# Redesigning a nanobody against CutA

The target is the divalent-cation tolerance protein CutA from Crateriforma: MNNSVAAMVQVVTTVETSEQSEQLAGQLLDARLAACIQVDGPIRSHYVWKETRQSANEYRLVIKTRSELTESLVRRLSEIHPYETPEILVTPVIWAAKDYLAWVREQTDGA

The starting binder is a nanobody: DVQLVESGGGLVQPGGSLRLSCAASGRTFSTYAMGWFRQAPGKAREFVVAIKRSGITHDAVSLEGRFTISRDNAKNTVYLQINSLRPEDTAVYYCASLDRYGRGSYYNPDNVDYWGQGTLVTVSS

Computed backbone of the complex, before any changes:
């Protein structure tokens, strides 16, 4: 129990437009690499680049999938992402409702 | 600094093919994603195709795969192969470096770091 591997992960990424978020979500779902993708936005991102404060509107995707698919999902997301160096962060899910987890596994079966 | 010089534009007939070249100066070529944009008269500059530093390519879906980008890092050169040319492909074609570290998509011309001077492609009607 203390060393168990998480059954699923959440993966977060951001894109520039709502249309880009819809295209990424569709491609990942069609490949069965994710069970559910929630899109939120616009969000306001603040950062420093080339010593200059910048800000931009972005759209955030929260992607739910089985832990076993993490490498395949991240690889595909990196390939289709419209950014050269995208934010792609993977967070283990320490608990999920039993029926929800079963649904996630069913939706990603055969990936 | 980076300088981009396009060549290979000219007058072509519908259905023909054309290969554009973009020579990049400077040792930073391999650290950039590269791309091609075009601007038809009276229209905004629009995305055509890009190649990531990894070699993975992205193209505008509306162009139906007729536009192919490649790069030769040894020669610091990016190429655009244009097939099945149509009159609506008439535009000035611009080479672009697209190094937006972590932020901003290739498809937005506002995210371009360096532009070439452009080369005119005219497809006769």
């Amino acid at each position: 129990m203390n060393n168990s591997v998480a059954a699923m992960v959440q993966v977060v990424t951001t894109v520039e437009t709502s249309e880009q978020s819809e295209q990424l979500a569709g491609q990942l779902l069609d490949a069965r690499l994710a069970a559910c993708i929630q899109v939120d936005g616009p969000i306001r991102s603040h950062y420093v680049w080339k010593e200059t404060r910048q800000s931009a509107n972005e759209y955030r995707l929260v992607i739910k999938t089985r832990s076993e698919l993490t490498e395949s999902l991240v690889r595909r997301l990196s390939e289709i992402h419209p950014y050269e160096t995208p934010e792609i962060l993977v967070t283990p899910v320490i608990w999920a409702a039993k029926d929800y987890l079963a649904w996630v596994r069913e939706q990603t079966d055969g990936a | 600094d980076v300088q981009l010089v396009e060549s290979g534009g000219g007058l072509v007939q519908p259905g023909g093919s054309l290969r554009l070249s973009c020579a990049a100066s400077g040792r930073t070529f391999s650290t950039y994603a590269m791309g091609w944009f075009r601007q038809a008269p009276g229209k905004a500059r629009e995305f055509v195709v890009a190649i990531k530093r990894s070699g993975i390519t992205h193209d505008a879906v509306s162009l139906e795969g007729r536009f192919t980008i490649s790069r030769d890092n040894a020669k610091n050169t990016v190429y655009l192969q244009i097939n099945s040319l149509r009159p609506e492909d008439t535009a000035v074609y611009y080479c672009a470096s697209l190094d937006r570290y972590g932020r901003g998509s290739y498809y937005n011309p506002d995210n371009v770091d360096y532009w070439g001077q452009g080369t005119l492609v005219t497809v006769s009607s």

The site on CutA mixes acidic residues (E16, E58, E79, E84, E87) with aromatic ones (Y47, W49, Y83), and includes a loop running through H81 to T85. The nanobody approaches it with its CDR2 and CDR3 loops. Numbering is sequential along each chain and follows no antibody scheme.

All structures and binding effects here are computed, so experiments might disagree. Each trial makes substitutions in the working design, the best binder so far, and is judged against it. Substitutions carry forward only where stated.

Trial 1. Binder Y101 rests on target W49, while G104 grazes target P82 and Y83. Is Y to T at position 101, with G to I at 104, a gain or a loss for binding? Prediction: seemingly a loss. The variant cannot be placed reliably. Either the missing ring or the added bulk could be responsible.

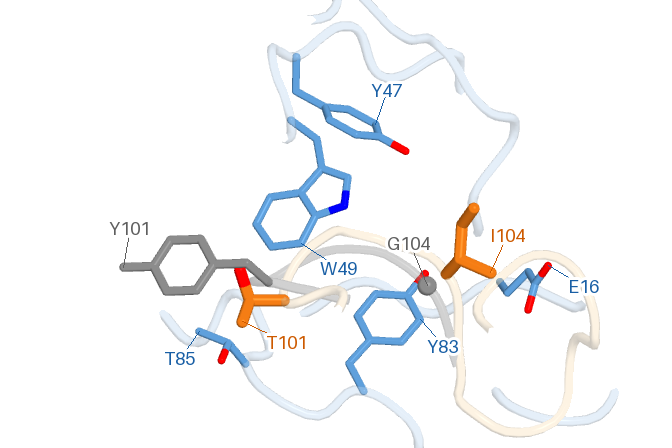
Y to T at 101 and G to I at 104 (old side chains gray, new orange), with target E16, Y47, W49, Y83 and T85 in blue. In every panel, a dashed line is a polar contact in that particular model; a bond that most other predictions lack is treated as absent in the text.

Trial 2. Binder K52 hydrogen-bonds to the backbone of target S78, H81 and Y83. Binder R103 contacts target S45 and Y47 and forms salt bridges with E58 and E87. True or false: K to R at position 52, with R to P at 103, favors binding? Prediction: false; binding is about the same. R52 keeps the backbone bonds and adds contact with target E84, while P103 lies against target Y47 and E58 without salt bridges. A gain may be offsetting a loss.

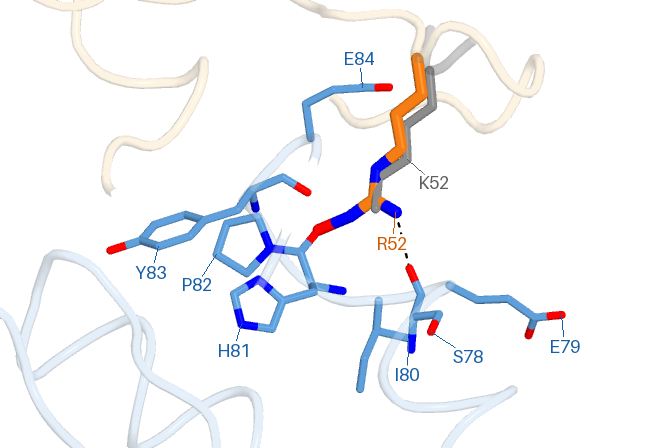
K to R at 52, with target S78 through E84.

Trial 3. Binder R53, Y101, Y107 and N111 meet target E84, W49, P82 and E16, respectively. Is binding increased, decreased or unchanged by R to F at position 53, Y to R at 101, Y to I at 107 and N to S at 111? Prediction: decreased. No dependable structure emerges. Phenylalanine cannot keep R53's salt bridge, which is one of several possible causes.

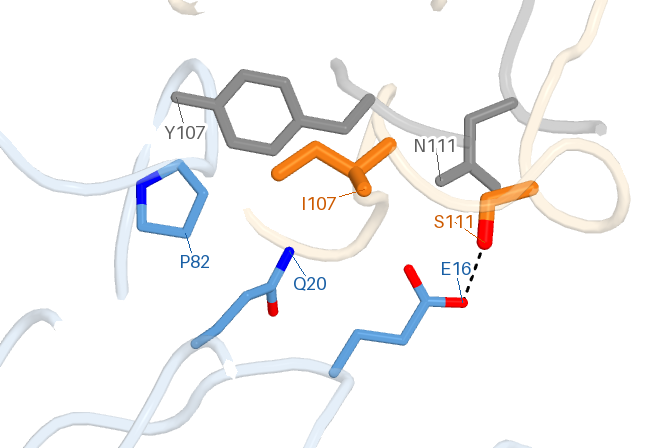
Y to I at 107 and N to S at 111, with target E16, Q20 and P82.

Trial 4. Binder Y101 meets target W49, Y106 lies along target P82 to E84, and N108 and N111 hydrogen-bond to target E16. Does binding gain or lose from Y to K at position 101, Y to I at 106, N to S at 108 and N to I at 111? Prediction: it seems to lose. The new contacts are uncertain, and no one substitution can be blamed.

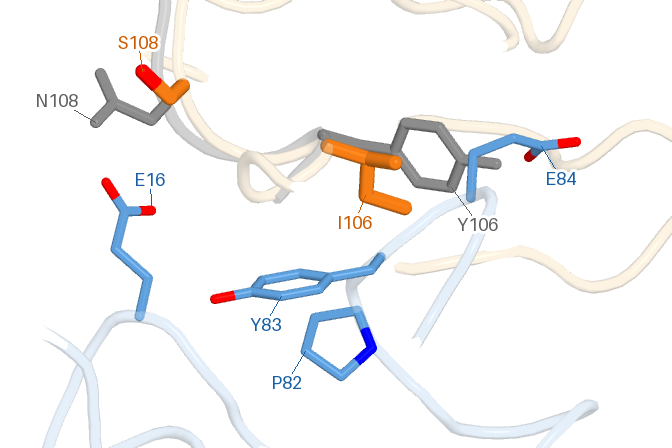
Y to I at 106 and N to S at 108, with target E16 and P82 through E84.

Trial 5. Binder I56 leans on target E79, and Y101 on target W49. True or false: I to Y at position 56, with Y to W at 101, favors binding? Prediction: true, and both are kept. Y56 covers target E79 and I80 and hydrogen-bonds to Q27, while W101 stays on target W49. The tyrosine's longer reach may help, though its effect is not isolated.

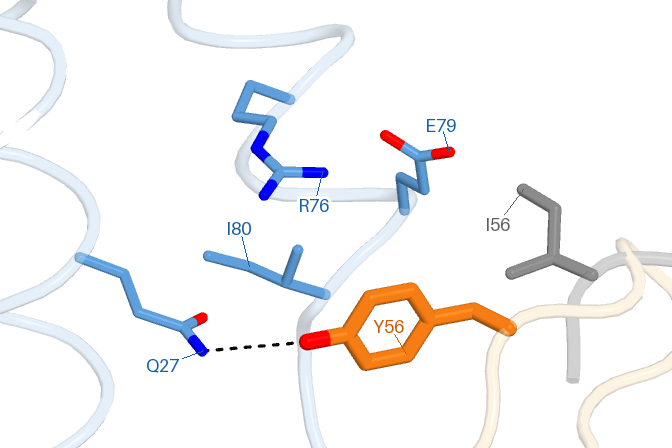
I to Y at 56, with target Q27, R76, E79 and I80.

Trial 6. Binder T31, in CDR1, has no lasting contact with the target. Does T to D at position 31 leave binding increased, decreased or unchanged? Prediction: increased, so it carries forward. D31 has no lasting contact either. Elsewhere, binder R53 gains a backbone hydrogen bond to target E84, but the contacts offer no direct explanation.

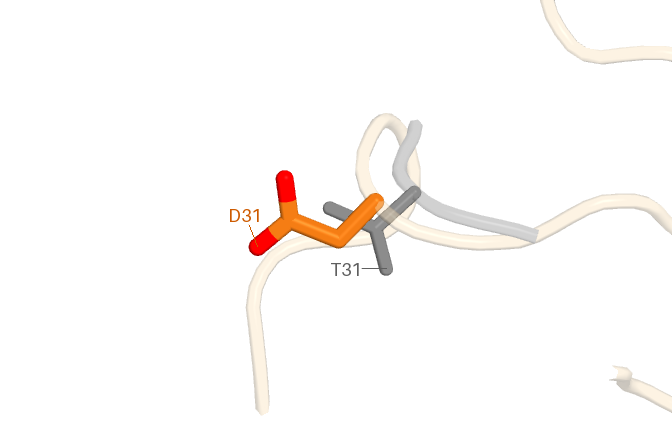
T to D at 31, with no target residue near enough to show.

Trial 7. Binder G102, in CDR3, only brushes target W49. Would you call G to R at position 102 a gain or a loss? Prediction: seemingly a gain, and it joins the working design. R102 lies against target W49, and neighboring R103 adds packing with target E58. Arginine's long chain and flat, charged tip probably suit the tryptophan ring.

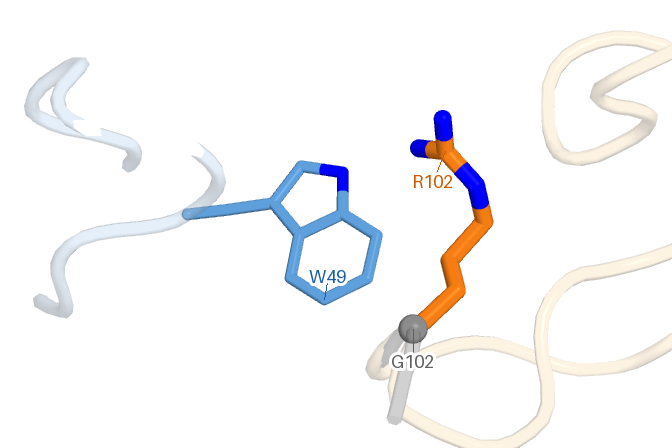
G to R at 102, with target W49.

Trial 8. Binder K52 holds the target backbone, R100 and N108 hydrogen-bond to target T85 and E16 respectively, and G104 skims target E16, P82 and Y83. True or false: K to H at position 52, R to K at 100, G to Y at 104 and N to K at 108 favor binding? Prediction: false; they strongly disfavor it. The complex is too uncertain to interpret, though histidine may fall short of lysine's partners and tyrosine may crowd the loop.

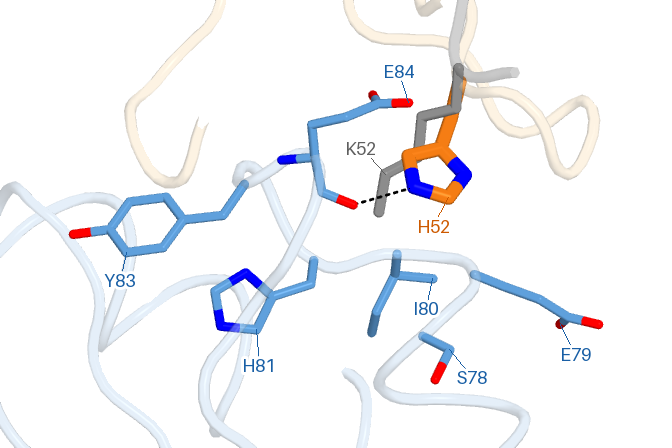
K to H at 52, with target S78 through H81, Y83 and E84.

Trial 9. Binder L98 has no stable target partner, and D99 sits against target W49. Is binding increased, decreased or unchanged by L to I at position 98 with D to E at 99? Prediction: essentially unchanged. The longer E99 keeps that contact and reaches target K50 for a salt bridge. Such a bridge may do little more than repay the cost of taking water from its charges.

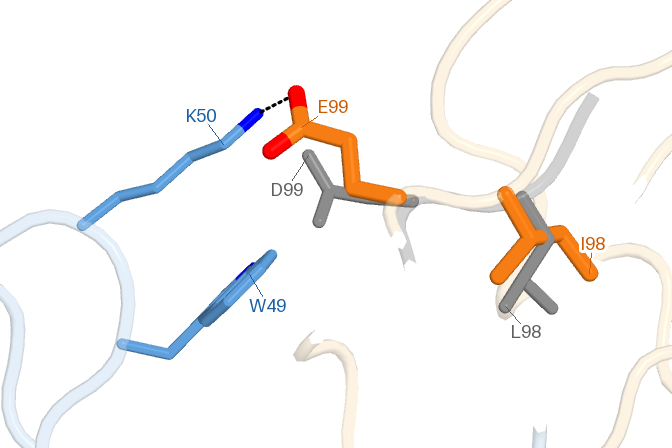
D to E at 99 and L to I at 98, with target W49 and K50.

Trial 10. Binder D99 touches target W49, while S105, Y107 and N108 together cover target E16, Q20, P82 and Y83. Are D to P at position 99, S to I at 105, Y to H at 107 and N to D at 108 a gain or a loss? Prediction: seemingly a large loss. No trustworthy arrangement is found. Removing the serine hydroxyl and putting an acid beside target E16 are both plausible costs.

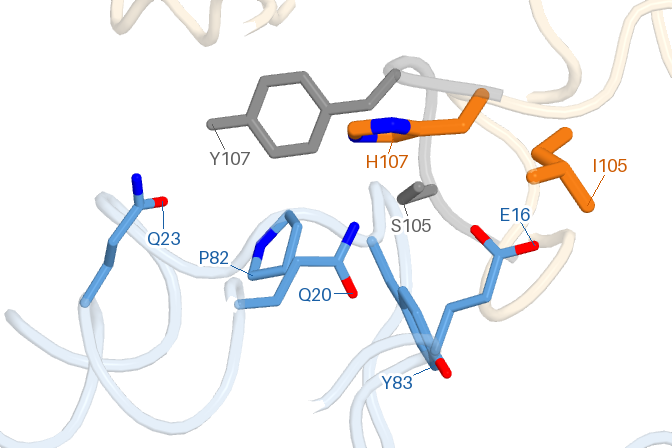
S to I at 105 and Y to H at 107, with target E16, Q20, Q23, P82 and Y83.

Trial 11. Binder D99 and W101 share target W49, with W101 also on target T85. Binder Y106 contacts target H81 and P82, and Y107 contacts target Q20 and P82. True or false: D to E at position 99, W to Y at 101, Y to I at 106 and Y to Q at 107 favor binding? Prediction: true, and all four stay. E99 pairs with target K50 and Y101 keeps the tryptophan's partners, but I106 and Q107 largely let go. The same salt bridge brings no clear benefit in trial 9, so the contacts leave this gain unexplained.

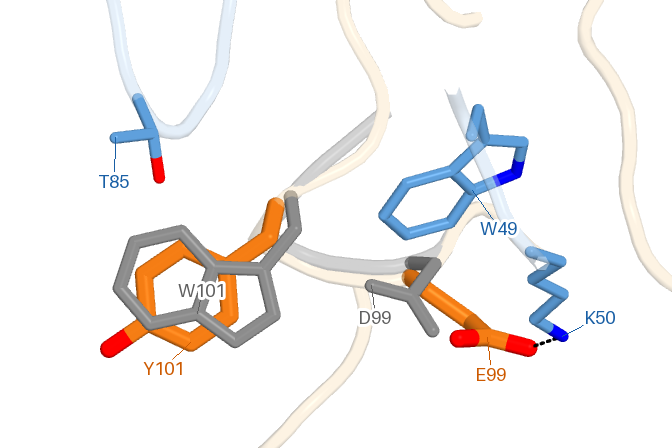
W to Y at 101 and D to E at 99, with target W49, K50 and T85.

Trial 12. Binder Y101 rests against target W49 and T85. Does Y to F at position 101 leave binding increased, decreased or unchanged? Prediction: about unchanged, so tyrosine remains. F101 touches the same residues, suggesting that the ring does the work and the hydroxyl adds little.

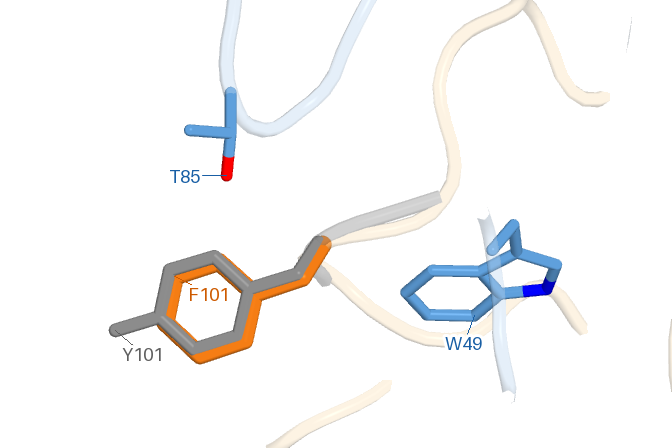
Y to F at 101, with target W49 and T85.

Trial 13. Binder Y56 covers target E79 and I80. Binder R103 bridges to target E58 and E87 and contacts T14, Y47 and Y83. Is Y to P at position 56, with R to N at 103, a gain or a loss? Prediction: seemingly a loss. P56 reaches only target E79, and N103 meets target Y47 and E58 without salt bridges. Trial 2 tolerates losing those bridges, so proline's effect on CDR2 may matter here.

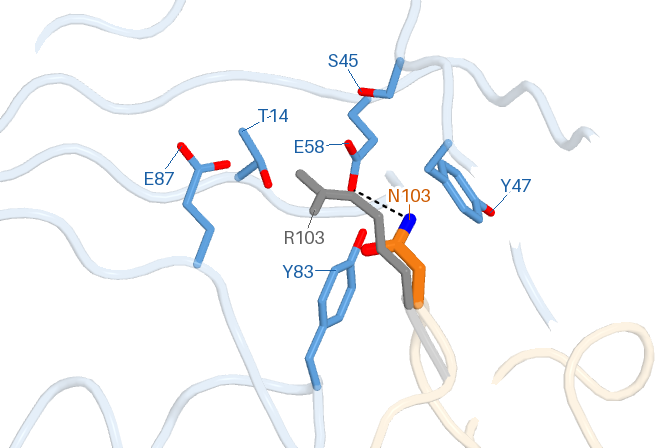
R to N at 103, with target T14, S45, Y47, E58, Y83 and E87.

Trial 14. Binder R100 hydrogen-bonds through its backbone to target T85, and N108 bonds to target E16. True or false: R to T at position 100, with N to H at 108, favors binding? Prediction: false; binding is much worse. T100 keeps its backbone bond and touches target E84, which loses its salt bridge to binder R53. H108 scarcely reaches target E16. A poorer hold on either glutamate could explain the drop.

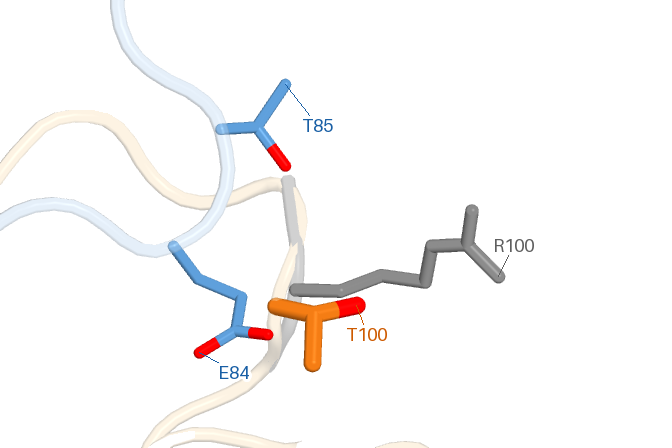
R to T at 100, with target E84 and T85.

Trial 15. Binder R102 lies against target W49. Is binding increased, decreased or unchanged by R to V at position 102? Prediction: sharply decreased. V102 touches target W49 and T85, but binder E99 leaves the former, and binder R100 and Y101 lose contacts with the latter. Valine branches close to the backbone and may push this stretch of CDR3 out of position.

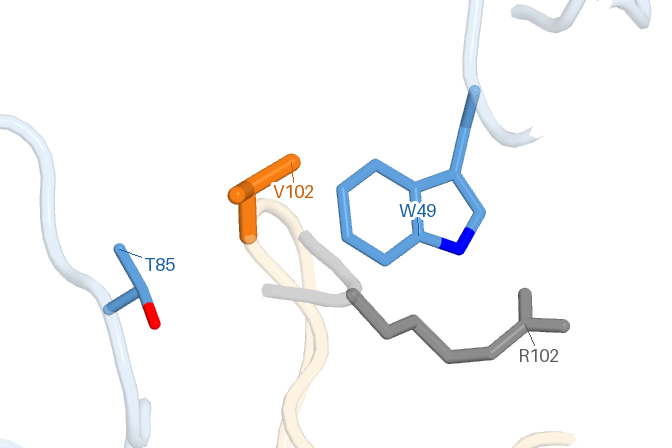
R to V at 102, with target W49 and T85.

Trial 16. Binder E99 meets target W49 and K50, R100 bonds to target T85, G104 grazes target E16 and Y83, and Y114 has no regular partner. Does binding gain or lose from E to N at position 99, R to I at 100, G to E at 104 and Y to P at 114? Prediction: it seems to lose heavily. E104 hydrogen-bonds to target Y47, but N99 gives up the salt bridge. As in trial 14, the new residue at 100 touches target E84 while binder R53 loses its bridge there, suggesting a shared cause.

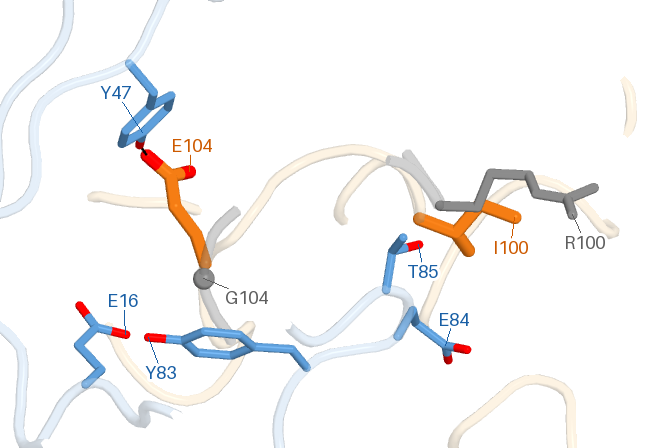
R to I at 100 and G to E at 104, with target E16, Y47 and Y83 through T85.

Trial 17. Binder S105 sits against target P82 and Y83, its backbone bonded to target E16. True or false: S to I at position 105 favors binding? Prediction: false; it strongly disfavors binding. I105 keeps those contacts and adds packing with target E16 and Q20, yet binder K52 and H58 lose bonds to the backbone of target E79 and I80. The bulkier, nonpolar side chain may shift the nanobody or keep water from polar groups.

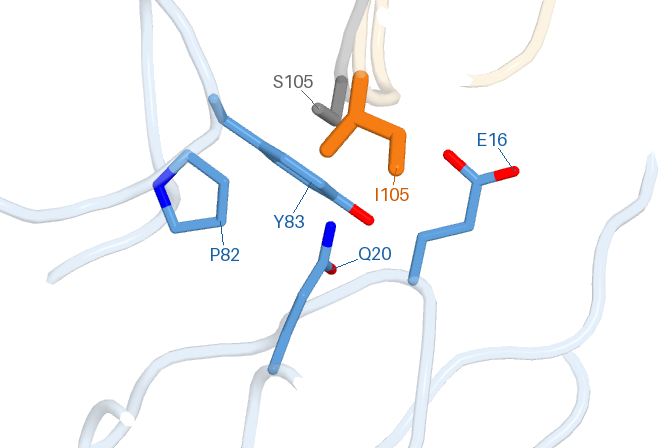
S to I at 105, with target E16, Q20, P82 and Y83.

Trial 18. Binder G104 skims target E16 and Y83, and Q107 brushes target Q20 and P82. Is binding increased, decreased or unchanged by G to W at position 104 with Q to H at 107? Prediction: greatly decreased. H107 stays peripheral. W104 spreads across target E16, Y47, A56, E58 and Y83, while binder R103 loses its packing with target Y47 and E58. The large ring probably competes with its neighbor for space.

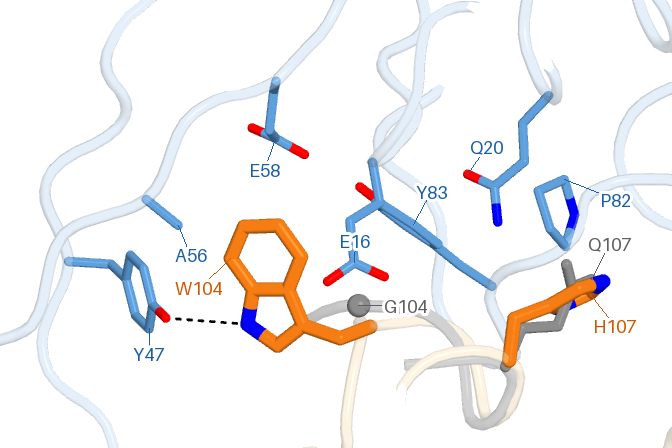
G to W at 104 and Q to H at 107, with target E16, Q20, Y47, A56, E58, P82 and Y83.

Trial 19. Binder L98 just reaches target E84, and Q107 lightly touches target Q20 and P82. Is L to I at position 98, with Q to M at 107, a gain or a loss? Prediction: seemingly a gain, and both are kept. I98 has no persistent contact. M107 settles against target P82, whose backbone now hydrogen-bonds to that of binder I106. Flexible, nonpolar methionine plausibly suits the proline ring, although it is not tested alone.

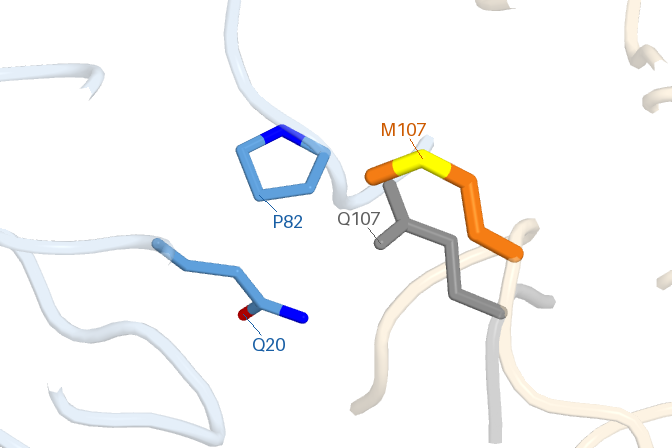
Q to M at 107, with target Q20 and P82.

The design from trial 19 is the best overall, predicted to bind far better than the start: DVQLVESGGGLVQPGGSLRLSCAASGRTFSDYAMGWFRQAPGKAREFVVAIKRSGYTHDAVSLEGRFTISRDNAKNTVYLQINSLRPEDTAVYYCASIERYRRGSIMNPDNVDYWGQGTLVTVSS

It carries T to D at position 31, I to Y at 56, L to I at 98, D to E at 99, G to R at 102, Y to I at 106 and Y to M at 107. Its interface is modelled with confidence.

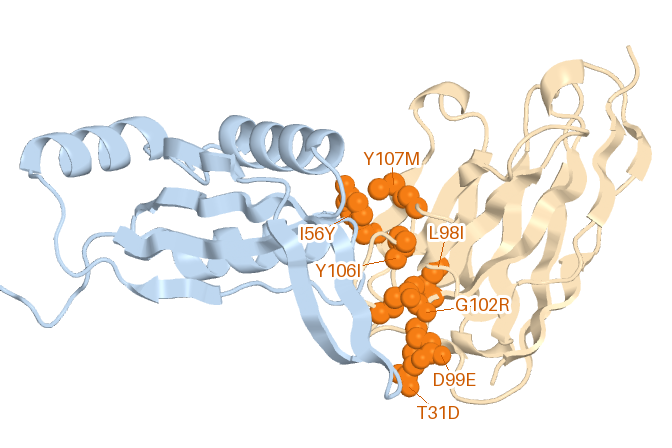
The final complex, with the target pale blue, the binder pale orange and side chains that differ from the start as orange spheres.

What does CutA want from a binder? In CDR2, the predictions favor a long, positive side chain at 52 to hold the target backbone between S78 and Y83, arginine at 53 to pair with target E84, and tyrosine at 56 over target E79 and I80. Around target W49, they favor glutamate at 99, an aromatic ring at 101 and, most clearly, arginine at 102. Binder R100 bonds through its backbone to target T85, and R103 pairs with target E58 and E87, though one variant manages without it. Methionine at 107 covers target P82, and asparagines at 108 and 111 hydrogen-bond to target E16. Aspartate at 31 is favored for no evident reason.

The predictions argue against valine at 102 and isoleucine in place of serine at 105. They also favor leaving binder R100, G104 and N108 alone: every variant that replaces one fares worse, although always alongside other substitutions. Above all, they discourage side chains that win new contacts while costing other binder residues theirs.